The target is an N-acetylmuramoyl-L-alanine amidase from the FCB group of bacteria, or possibly one domain of it.

Target sequence: MQTCASWLKENRFELPGITDEELEELGGPPEGSVYTRIVKVTRLVLHHSATETGCARVFRCLHRACNGWADIGYHYVIGNGTLSGDGELEKGRPEWAVGAHARRNNDDSIGICLVGNMERHPPTEKQLLALGELMHRLMSDHGIGRGGIYLHGELKECSTHCPGRYFDHDTVDAALAER

Starting minibinder sequence: KKMSKKAIKKVLRYLFVIIAIFKKAPKKFRKELKKLIIEQLKEEFDISEDEEKKLEELLDKLDEEMDDGNGEDSDTTTVQEFMQFLEDLVKKEE

The two are predicted to dock like this:
């Protein structure tokens, strides 16, 4: 009869080191296409990472290795100066691909993640500038009005405080007002 | 204050191992594994009673998500909340 302890030994789980090379491999673009195509983009969904550090490469590594997903769940990541530049726009999943960022709301939306824990503080000024530029472009490209921009936690079937209490609709309006 | 690259690698090492163990283990071992994970982290870090309680909540939430079987029709919040928890623990060592 297999016990928990014997299972651990048989499967040889230890706390391994992860190298820069392993992070590079896991965080790089996936080989081959495993995406479902979005029929029509009608919404933008805004997220914080809920981590103080990060970048697209780290989140891709996390989502592929830990969640078992084909690729990072977000379409865009905006850095906060920790592992990518403050306000640096990084690409995630191709914009035409169904994401994995908002349960039951992925089929028609683009997911945008700002690195940071916005339960603790607002986005940086450079993050808001980059967000505003990105939202204006996506709104124009997809014919999306202001009412098509959602915070993750206000979506049906999404039980979350994302993108954090310091990243609300006033924050979104401030980002859109920046030129 | 930014974490060093060394500290971030430590966070990711703990995160990957813990989640891989938790996801690969037979369902019958999950309760015991949650307990072993908590004991391992308490051996490595100075974990307060409040932090232990939060860790238990996060592990329970991960357990629930694996039972739901939602695949990619999901969101990214839980694993990143766990990453933040580990960031806070590692940052205390610095």
């Amino acid at each position: 009869m297999q016990t928990c302890a014997s299972w651990l030994k048989e499967n040889r789980f230890e706390l391994p080191g992860i190298t820069d090379e392993e992070l590079e491999e896991l965080g790089g673009p996936p080989e081959g296409s495993v995406y479902t195509r979005i029929v029509k983009v009608t919404r933008l969904v805004l997220h914080h990472s809920a981590t103080e550090t990060g970048c697209a490469r780290v989140f891709r590594c996390l989502h592929r290795a830990c969640n078992g997903w084909a690729d990072i769940g977000y379409h865009y990541v905006i850095g906060n100066g920790t592992l990518s530049g403050d306000g640096e726009l990084e690409k995630g999943r191709p914009e035409w691909a169904v994401g994995a960022h908002a349960r039951r709301n992925n089929d028609d939306s683009i997911g945008i993640c700002l690195v940071g824990n916005m339960e603790r503080h607002p986005p940086t000024e450079k993050q808001l500038l980059a967000l505003g530029e990105l939202m204006h472009r996506l709104m124009s490209d997809h014919g999306i009005g202001r009412g098509g921009i959602y915070l993750h936690g206000e979506l049906k079937e999404c039980s979350t405080h994302c993108p954090g209490r310091y990243f609300d609709h006033d924050t979104v309006d401030a980002a859109l007002a920046e030129r | 204050k930014k974490m060093s690259k060394k500290a971030i690698k430590k966070v990711l090492r703990y995160l990957f191992v813990i989640i891989a163990i938790f996801k690969k283990a037979p369902k019958k071992f999950r309760k015991e594994l949650k307990k072993l994970i908590i004991e391992q982290l308490k051996e490595e870090f100075d974990i307060s009673e409040d932090e232990e309680k939060k860790l238990e909540e996060l592990l329970d939430k991960l357990d629930e998500e694996m039972d739901d079987g939602n695949g990619e029709d999901s969101d990214t919040t839980t694993v990143q909340e766990f990453m933040q928890f580990l960031e806070d623990l590692v940052k205390k060592e610095e």

All structures and effects described here are computed from models of the binding interface, not measured.

## Mutant 1

Arg13Tyr, in the binder's first helix, leaves predicted affinity about the same. The arginine only grazes target Gly17 and Ile18, and the tyrosine finds no lasting partner, so little is gained or lost. The starting design remains the parent.

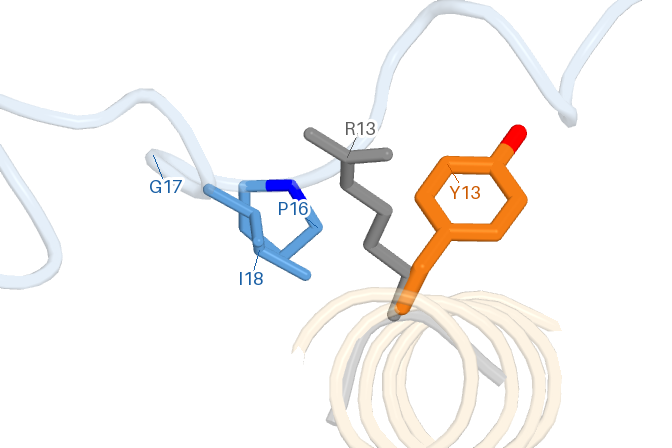
Arg13Tyr near target Pro16, Gly17 and Ile18, with the old side chain gray, the new one orange and target residues blue. Dashes in these pictures mark polar contacts in a single prediction; some don't hold up in repeat predictions, and the text doesn't count them.

## Mutant 2

With Lys24Leu/Glu72Asp, predicted binding is weaker, and the mutant is dropped. Leucine keeps the lysine's contacts with target Trp7 and Phe13. In the binder's loop, Glu72 lies against target Trp69, hydrogen-bonds to the Ala70 backbone and forms a salt bridge with Arg93. The shorter aspartate has only a backbone hydrogen bond to target Asn106, making it the likelier cause.

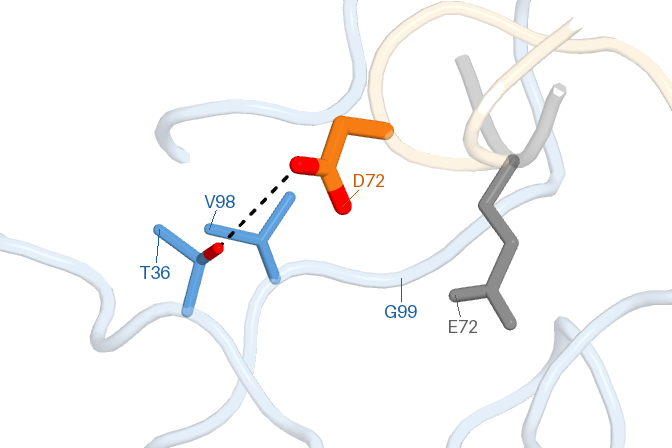
Glu72Asp near target Thr36, Val98 and Gly99, with the old binder laid onto the new pose.

## Mutant 3

Val17Ala raises predicted affinity and becomes the parent. This first-helix position trades contact with target Leu15 for Pro16. Nearby, binder Tyr14 and Ile18 gain contacts and Arg13 forms a salt bridge with target Asp20, although binder Phe16 and Lys23 lose some. The smaller side chain may let the helix settle against the target's loop.

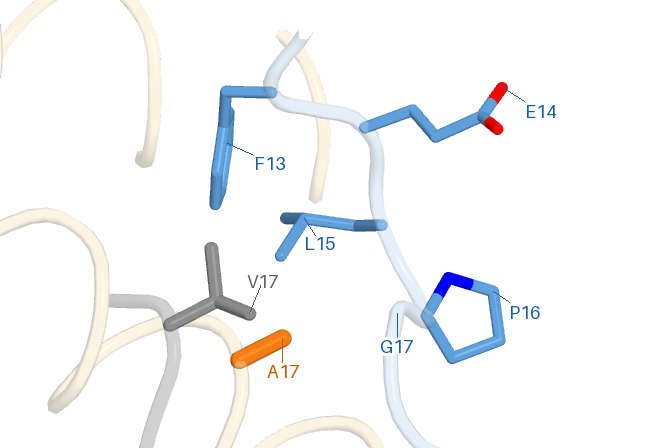
Val17Ala beside the target loop from Phe13 to Gly17.

## Mutant 4

The predicted effect of Asp75Pro/Thr77Glu is positive, and both loop replacements are carried forward. Asp75 contacts target Ala102, Arg103, His152 and Cys158, whereas proline rests against Trp69 and the stretch from Ala100 to Arg103. Thr77 hardly reaches target Tyr74, while the longer glutamate hydrogen-bonds to His152 and Thr160. A stiffer loop and new polar anchors could both contribute.

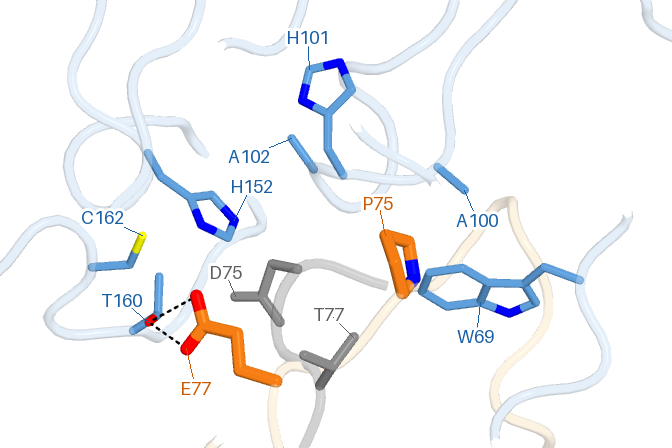
Asp75Pro/Thr77Glu with target Trp69, Ala100, His101, Ala102, His152, Thr160 and Cys162, with the old binder laid onto the new pose.

## Mutant 5

Predicted affinity falls sharply with Gln40Ala/Glu87Val, so the parent stays. In the second helix, alanine gives up the glutamine's contact with target Leu15. In the fourth, Glu87 hydrogen-bonds to the target's Glu52 backbone and to Thr53. Valine still touches Thr53 but cannot make these bonds, a plausible source of the drop.

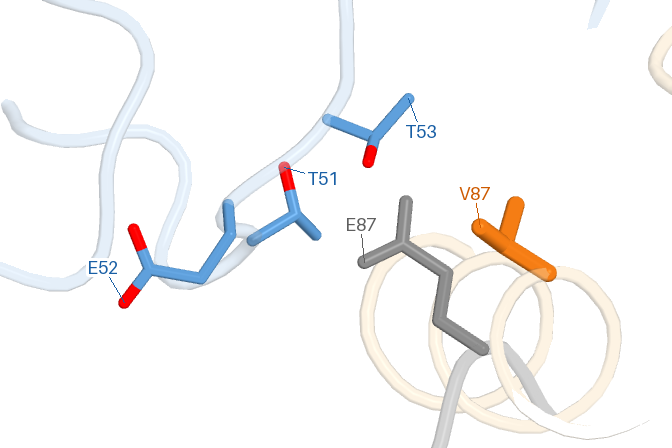
Glu87Val beside target Thr51, Glu52 and Thr53.

## Mutant 6

Ile21Val/Asp88Leu weakens predicted binding and is not kept. Ile21, in the first helix, touches target Trp7, Leu8 and Phe13, but the smaller valine reaches only Phe13. In the fourth helix, leucine gives up the aspartate's salt bridge with target Arg120 and finds no other partner. Either loss could matter.

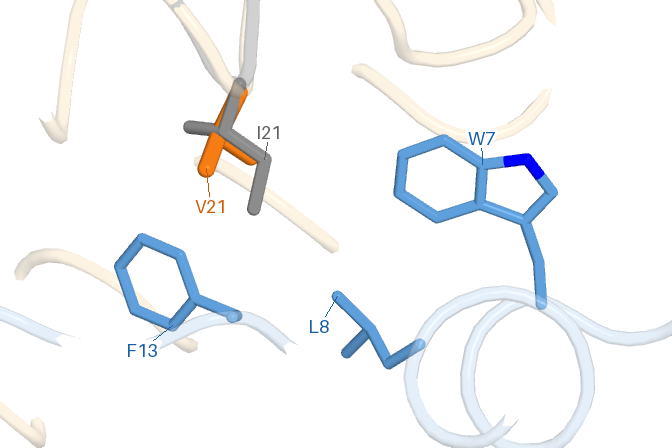
Ile21Val facing target Trp7, Leu8 and Phe13.

## Mutant 7

Ile8Leu/Gln40Phe has a roughly neutral predicted effect, and the parent is retained. Leu8, in the binder's first helix, keeps target Leu83 but loses Thr53. Phe40 adds target Phe13 to the existing Leu15 contact. These small shifts may offset each other, or may simply matter little.

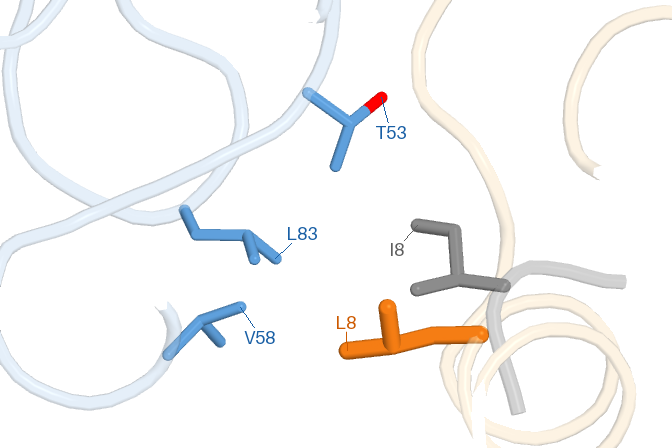
Ile8Leu near target Thr53, Val58 and Leu83.

## Mutant 8

Predicted affinity holds steady with Arg13Lys, which is not adopted. Like arginine, lysine lies along target Pro16 and Ile18 and forms a salt bridge with Asp20. Either long, positive side chain seems able to do this job.

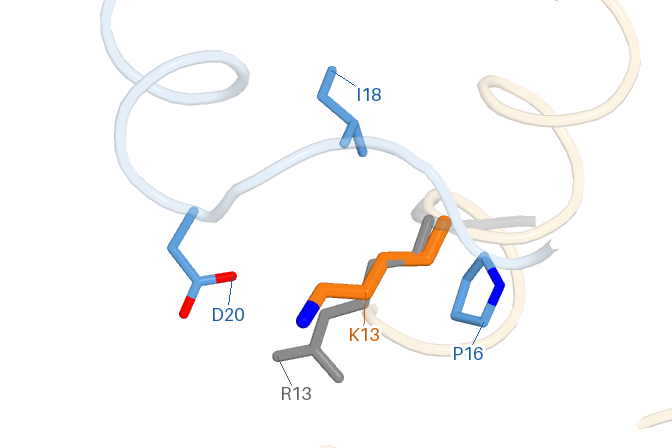
Arg13Lys with target Pro16, Ile18 and Asp20.

## Mutant 9

For Arg13Lys/Phe16Ile/Glu72Lys/Glu87Val, predicted binding is much weaker, and the parent stands. Lys13 was neutral alone, which points to the other replacements. Binder Phe16, in the first helix, spans a hydrophobic patch of target Ile18, Leu23, Cys61, Leu62, Ala65 and Cys66, while isoleucine reaches only Ile18 and Ala65. Lys72 reverses the charge that paired with target Arg93, and Val87 again lacks the glutamate's hydrogen bonds. Their shares of the loss cannot be separated.

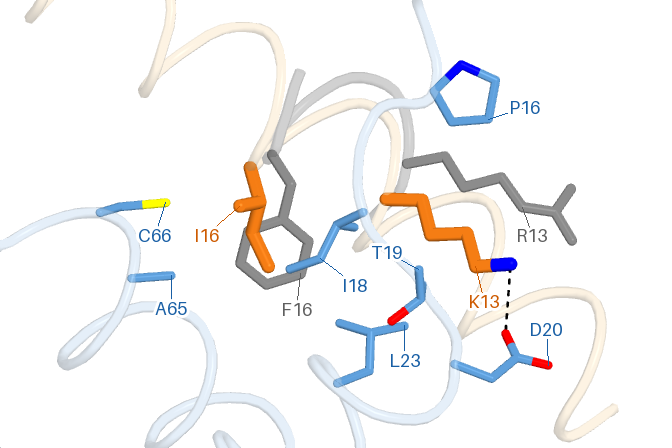
Phe16Ile and Arg13Lys with target Pro16, Ile18, Thr19, Asp20, Leu23, Ala65 and Cys66.

## Mutant 10

Met3Ile/Ile8Leu/Ile21Tyr/Glu81Gln strengthens predicted binding, and the whole set passes into the new parent. Binder Ile3 only brushes target Thr53, as methionine did, Leu8 keeps the isoleucine's partners, and Gln81 just reaches target Ala50.

The clearest change is at position 21. Tyrosine lets go of target Leu8 but keeps Trp7 and Phe13, extends to Asn11 and Arg12, and hydrogen-bonds to the Asn11 backbone. A ring with a polar tip suits this partly aromatic, partly polar surface, though no mutant tests it alone.

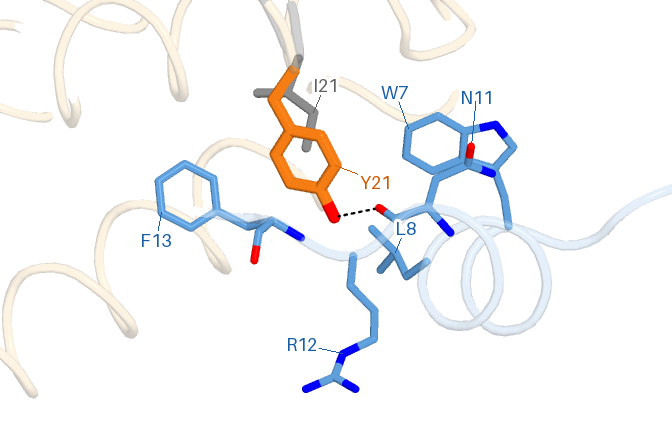
Ile21Tyr among target Trp7, Leu8, Asn11, Arg12 and Phe13.

## Mutant 11

Leu36Glu makes little difference to predicted affinity and is left behind. The leucine, in the second helix, scarcely meets target Leu8. Glutamate makes steadier contact there but forms no salt bridge, consistent with a peripheral position.

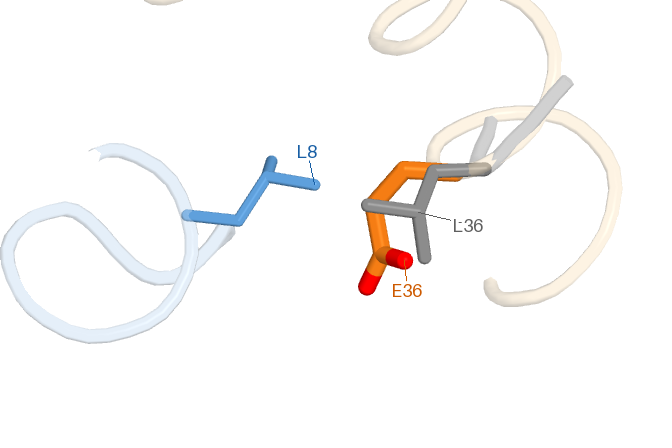
Leu36Glu next to target Leu8.

## Mutant 12

Glu87Ser has a strongly negative predicted effect, so the glutamate stays. In this parent it hydrogen-bonds to target Thr53, whereas serine makes no stable contact. Some first-helix contacts also shift. This lone replacement shows that the position matters and supports the suspicion about Val87. Serine is polar but probably too short, and valine is both short and nonpolar.

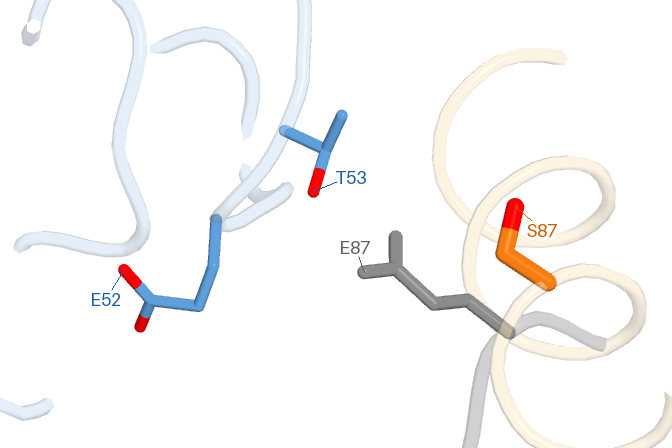
Glu87Ser near target Glu52 and Thr53.

## Mutant 13

Predicted affinity falls with Phe29Trp/Leu36Gln/Glu72Pro/Glu77Gln, and none is kept. In the second helix, Trp29 adds contact with target Gln2, and Gln36 meets Ala5 and Leu8. In the loop, Pro72 retains target Ala100 and Asn106 but loses Trp69, Ala70 and the Arg93 salt bridge. Gln77 exchanges hydrogen bonds to target His152 and Thr160 for one to the His48 backbone and contact with Cys162. Losing the loop glutamates may outweigh the added helix contacts.

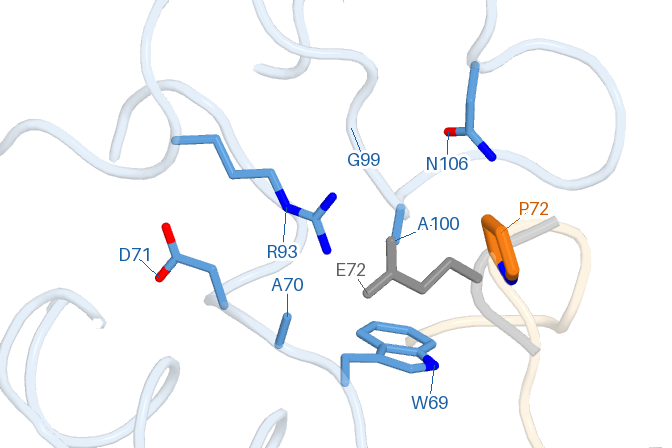
Glu72Pro with target Trp69, Ala70, Asp71, Arg93, Gly99, Ala100 and Asn106.

## Mutant 14

Lys2Arg/Arg13Ile/Tyr21Thr/Glu72Ala gives far weaker predicted binding and is discarded. Near the binder's N-terminus, Arg2 loses the lysine's hydrogen bond to the target's Gly81 backbone. Ile13 cannot pair with target Asp20, Thr21 retains only target Phe13, and Ala72 loses all the glutamate's contacts. The changes at 21 and 72 echo earlier losses, but no single cause is isolated.

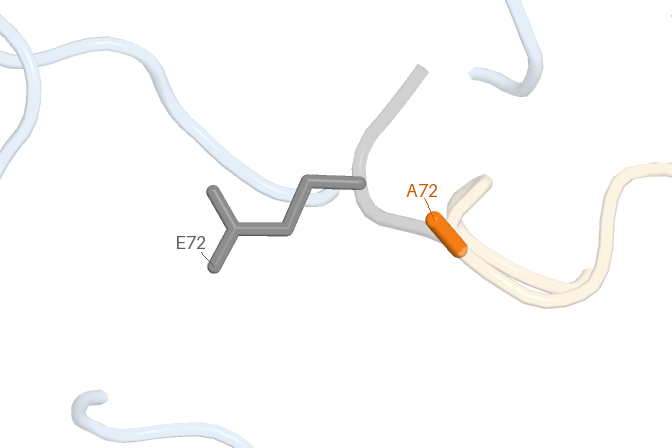
Glu72Ala, with the old binder laid onto the new pose and no target residue close enough to be drawn.

## Mutant 15

Ala17Gln/Tyr21Leu/Glu32Phe/Asp73Glu lowers predicted affinity steeply, leaving the parent in place. Leu21 keeps only target Trp7 and loses the tyrosine's hydrogen bond. Gln17 gives up the alanine's contact with target Phe13 and merely skims Leu15 to Gly17. Phe32 still touches target Cys4, and Glu73 still bonds to the Arg104 backbone, through its side chain rather than its main chain. The first-helix replacements are therefore the likelier causes.

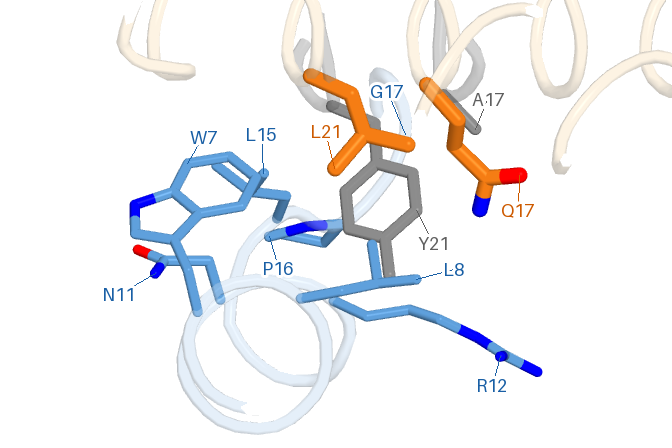
Tyr21Leu and Ala17Gln with target Trp7, Leu8, Asn11, Arg12, Leu15, Pro16 and Gly17.

## Mutant 16

With Gln80His, predicted binding weakens, and the parent is kept. Gln80, in the fourth helix, touches target Thr51 and hydrogen-bonds to the Ser49 backbone, His63 and Tyr74. Histidine keeps the Ser49 and His63 bonds and adds contacts, including target Phe59, but loses Thr51 and the bond to Tyr74. Bonds from the binder's loop also rearrange. The flexible amide may fit this polar site better than a rigid ring.

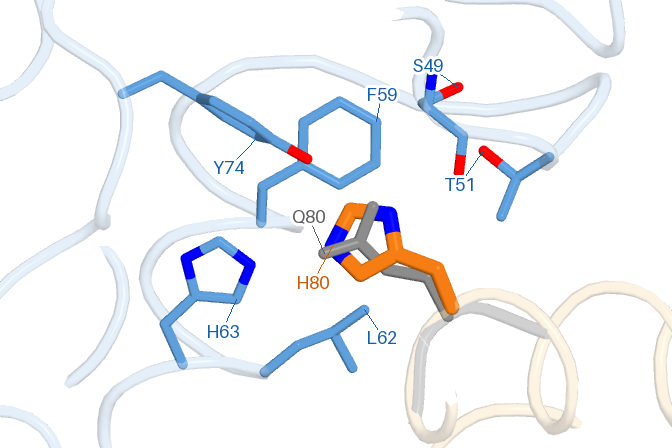
Gln80His among target Ser49, Thr51, Phe59, Leu62, His63 and Tyr74.

## What this target wants from a binder

The best design is mutant 10, which carries Met3Ile/Ile8Leu/Val17Ala/Ile21Tyr/Asp75Pro/Thr77Glu/Glu81Gln relative to the start. Its predicted binding is far stronger than the starting design's, and its interface is modelled with confidence.

Final sequence: KKISKKALKKVLRYLFAIIAYFKKAPKKFRKELKKLIIEQLKEEFDISEDEEKKLEELLDKLDEEMDDGNGEDSPTETVQQFMQFLEDLVKKEE

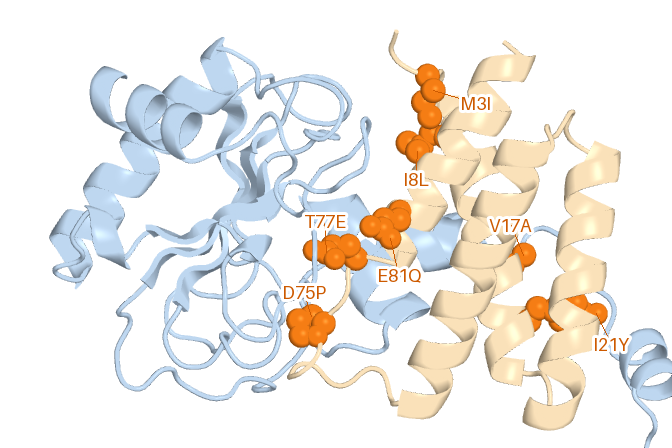
The final complex, with the target pale blue, the binder pale orange and side chains that differ from the start as orange spheres.

On the binder's first helix, the predictions favor a large hydrophobic ring at 16 for the patch around target Leu62, a small alanine at 17, and tyrosine at 21 against target Trp7, Asn11 and Phe13. In the loop, they favor glutamate at 72 for target Arg93, and proline at 75 together with glutamate at 77, which reaches target His152 and Thr160. On the fourth helix, they favor glutamine at 80 for target Ser49, His63 and Tyr74, glutamate at 87 for Thr53, and probably aspartate at 88 for Arg120.

The evidence is most direct at binder positions 17, 80 and 87, which were each changed alone, while the other preferences are inferred from combined replacements. Positions 13 and 36 tolerate the single replacements tried. The predictions argue against shrinking the side chains at 16 and 21, enlarging 17, putting histidine at 80, or trading the glutamates at 72 and 87 for residues that lack their reach or charge.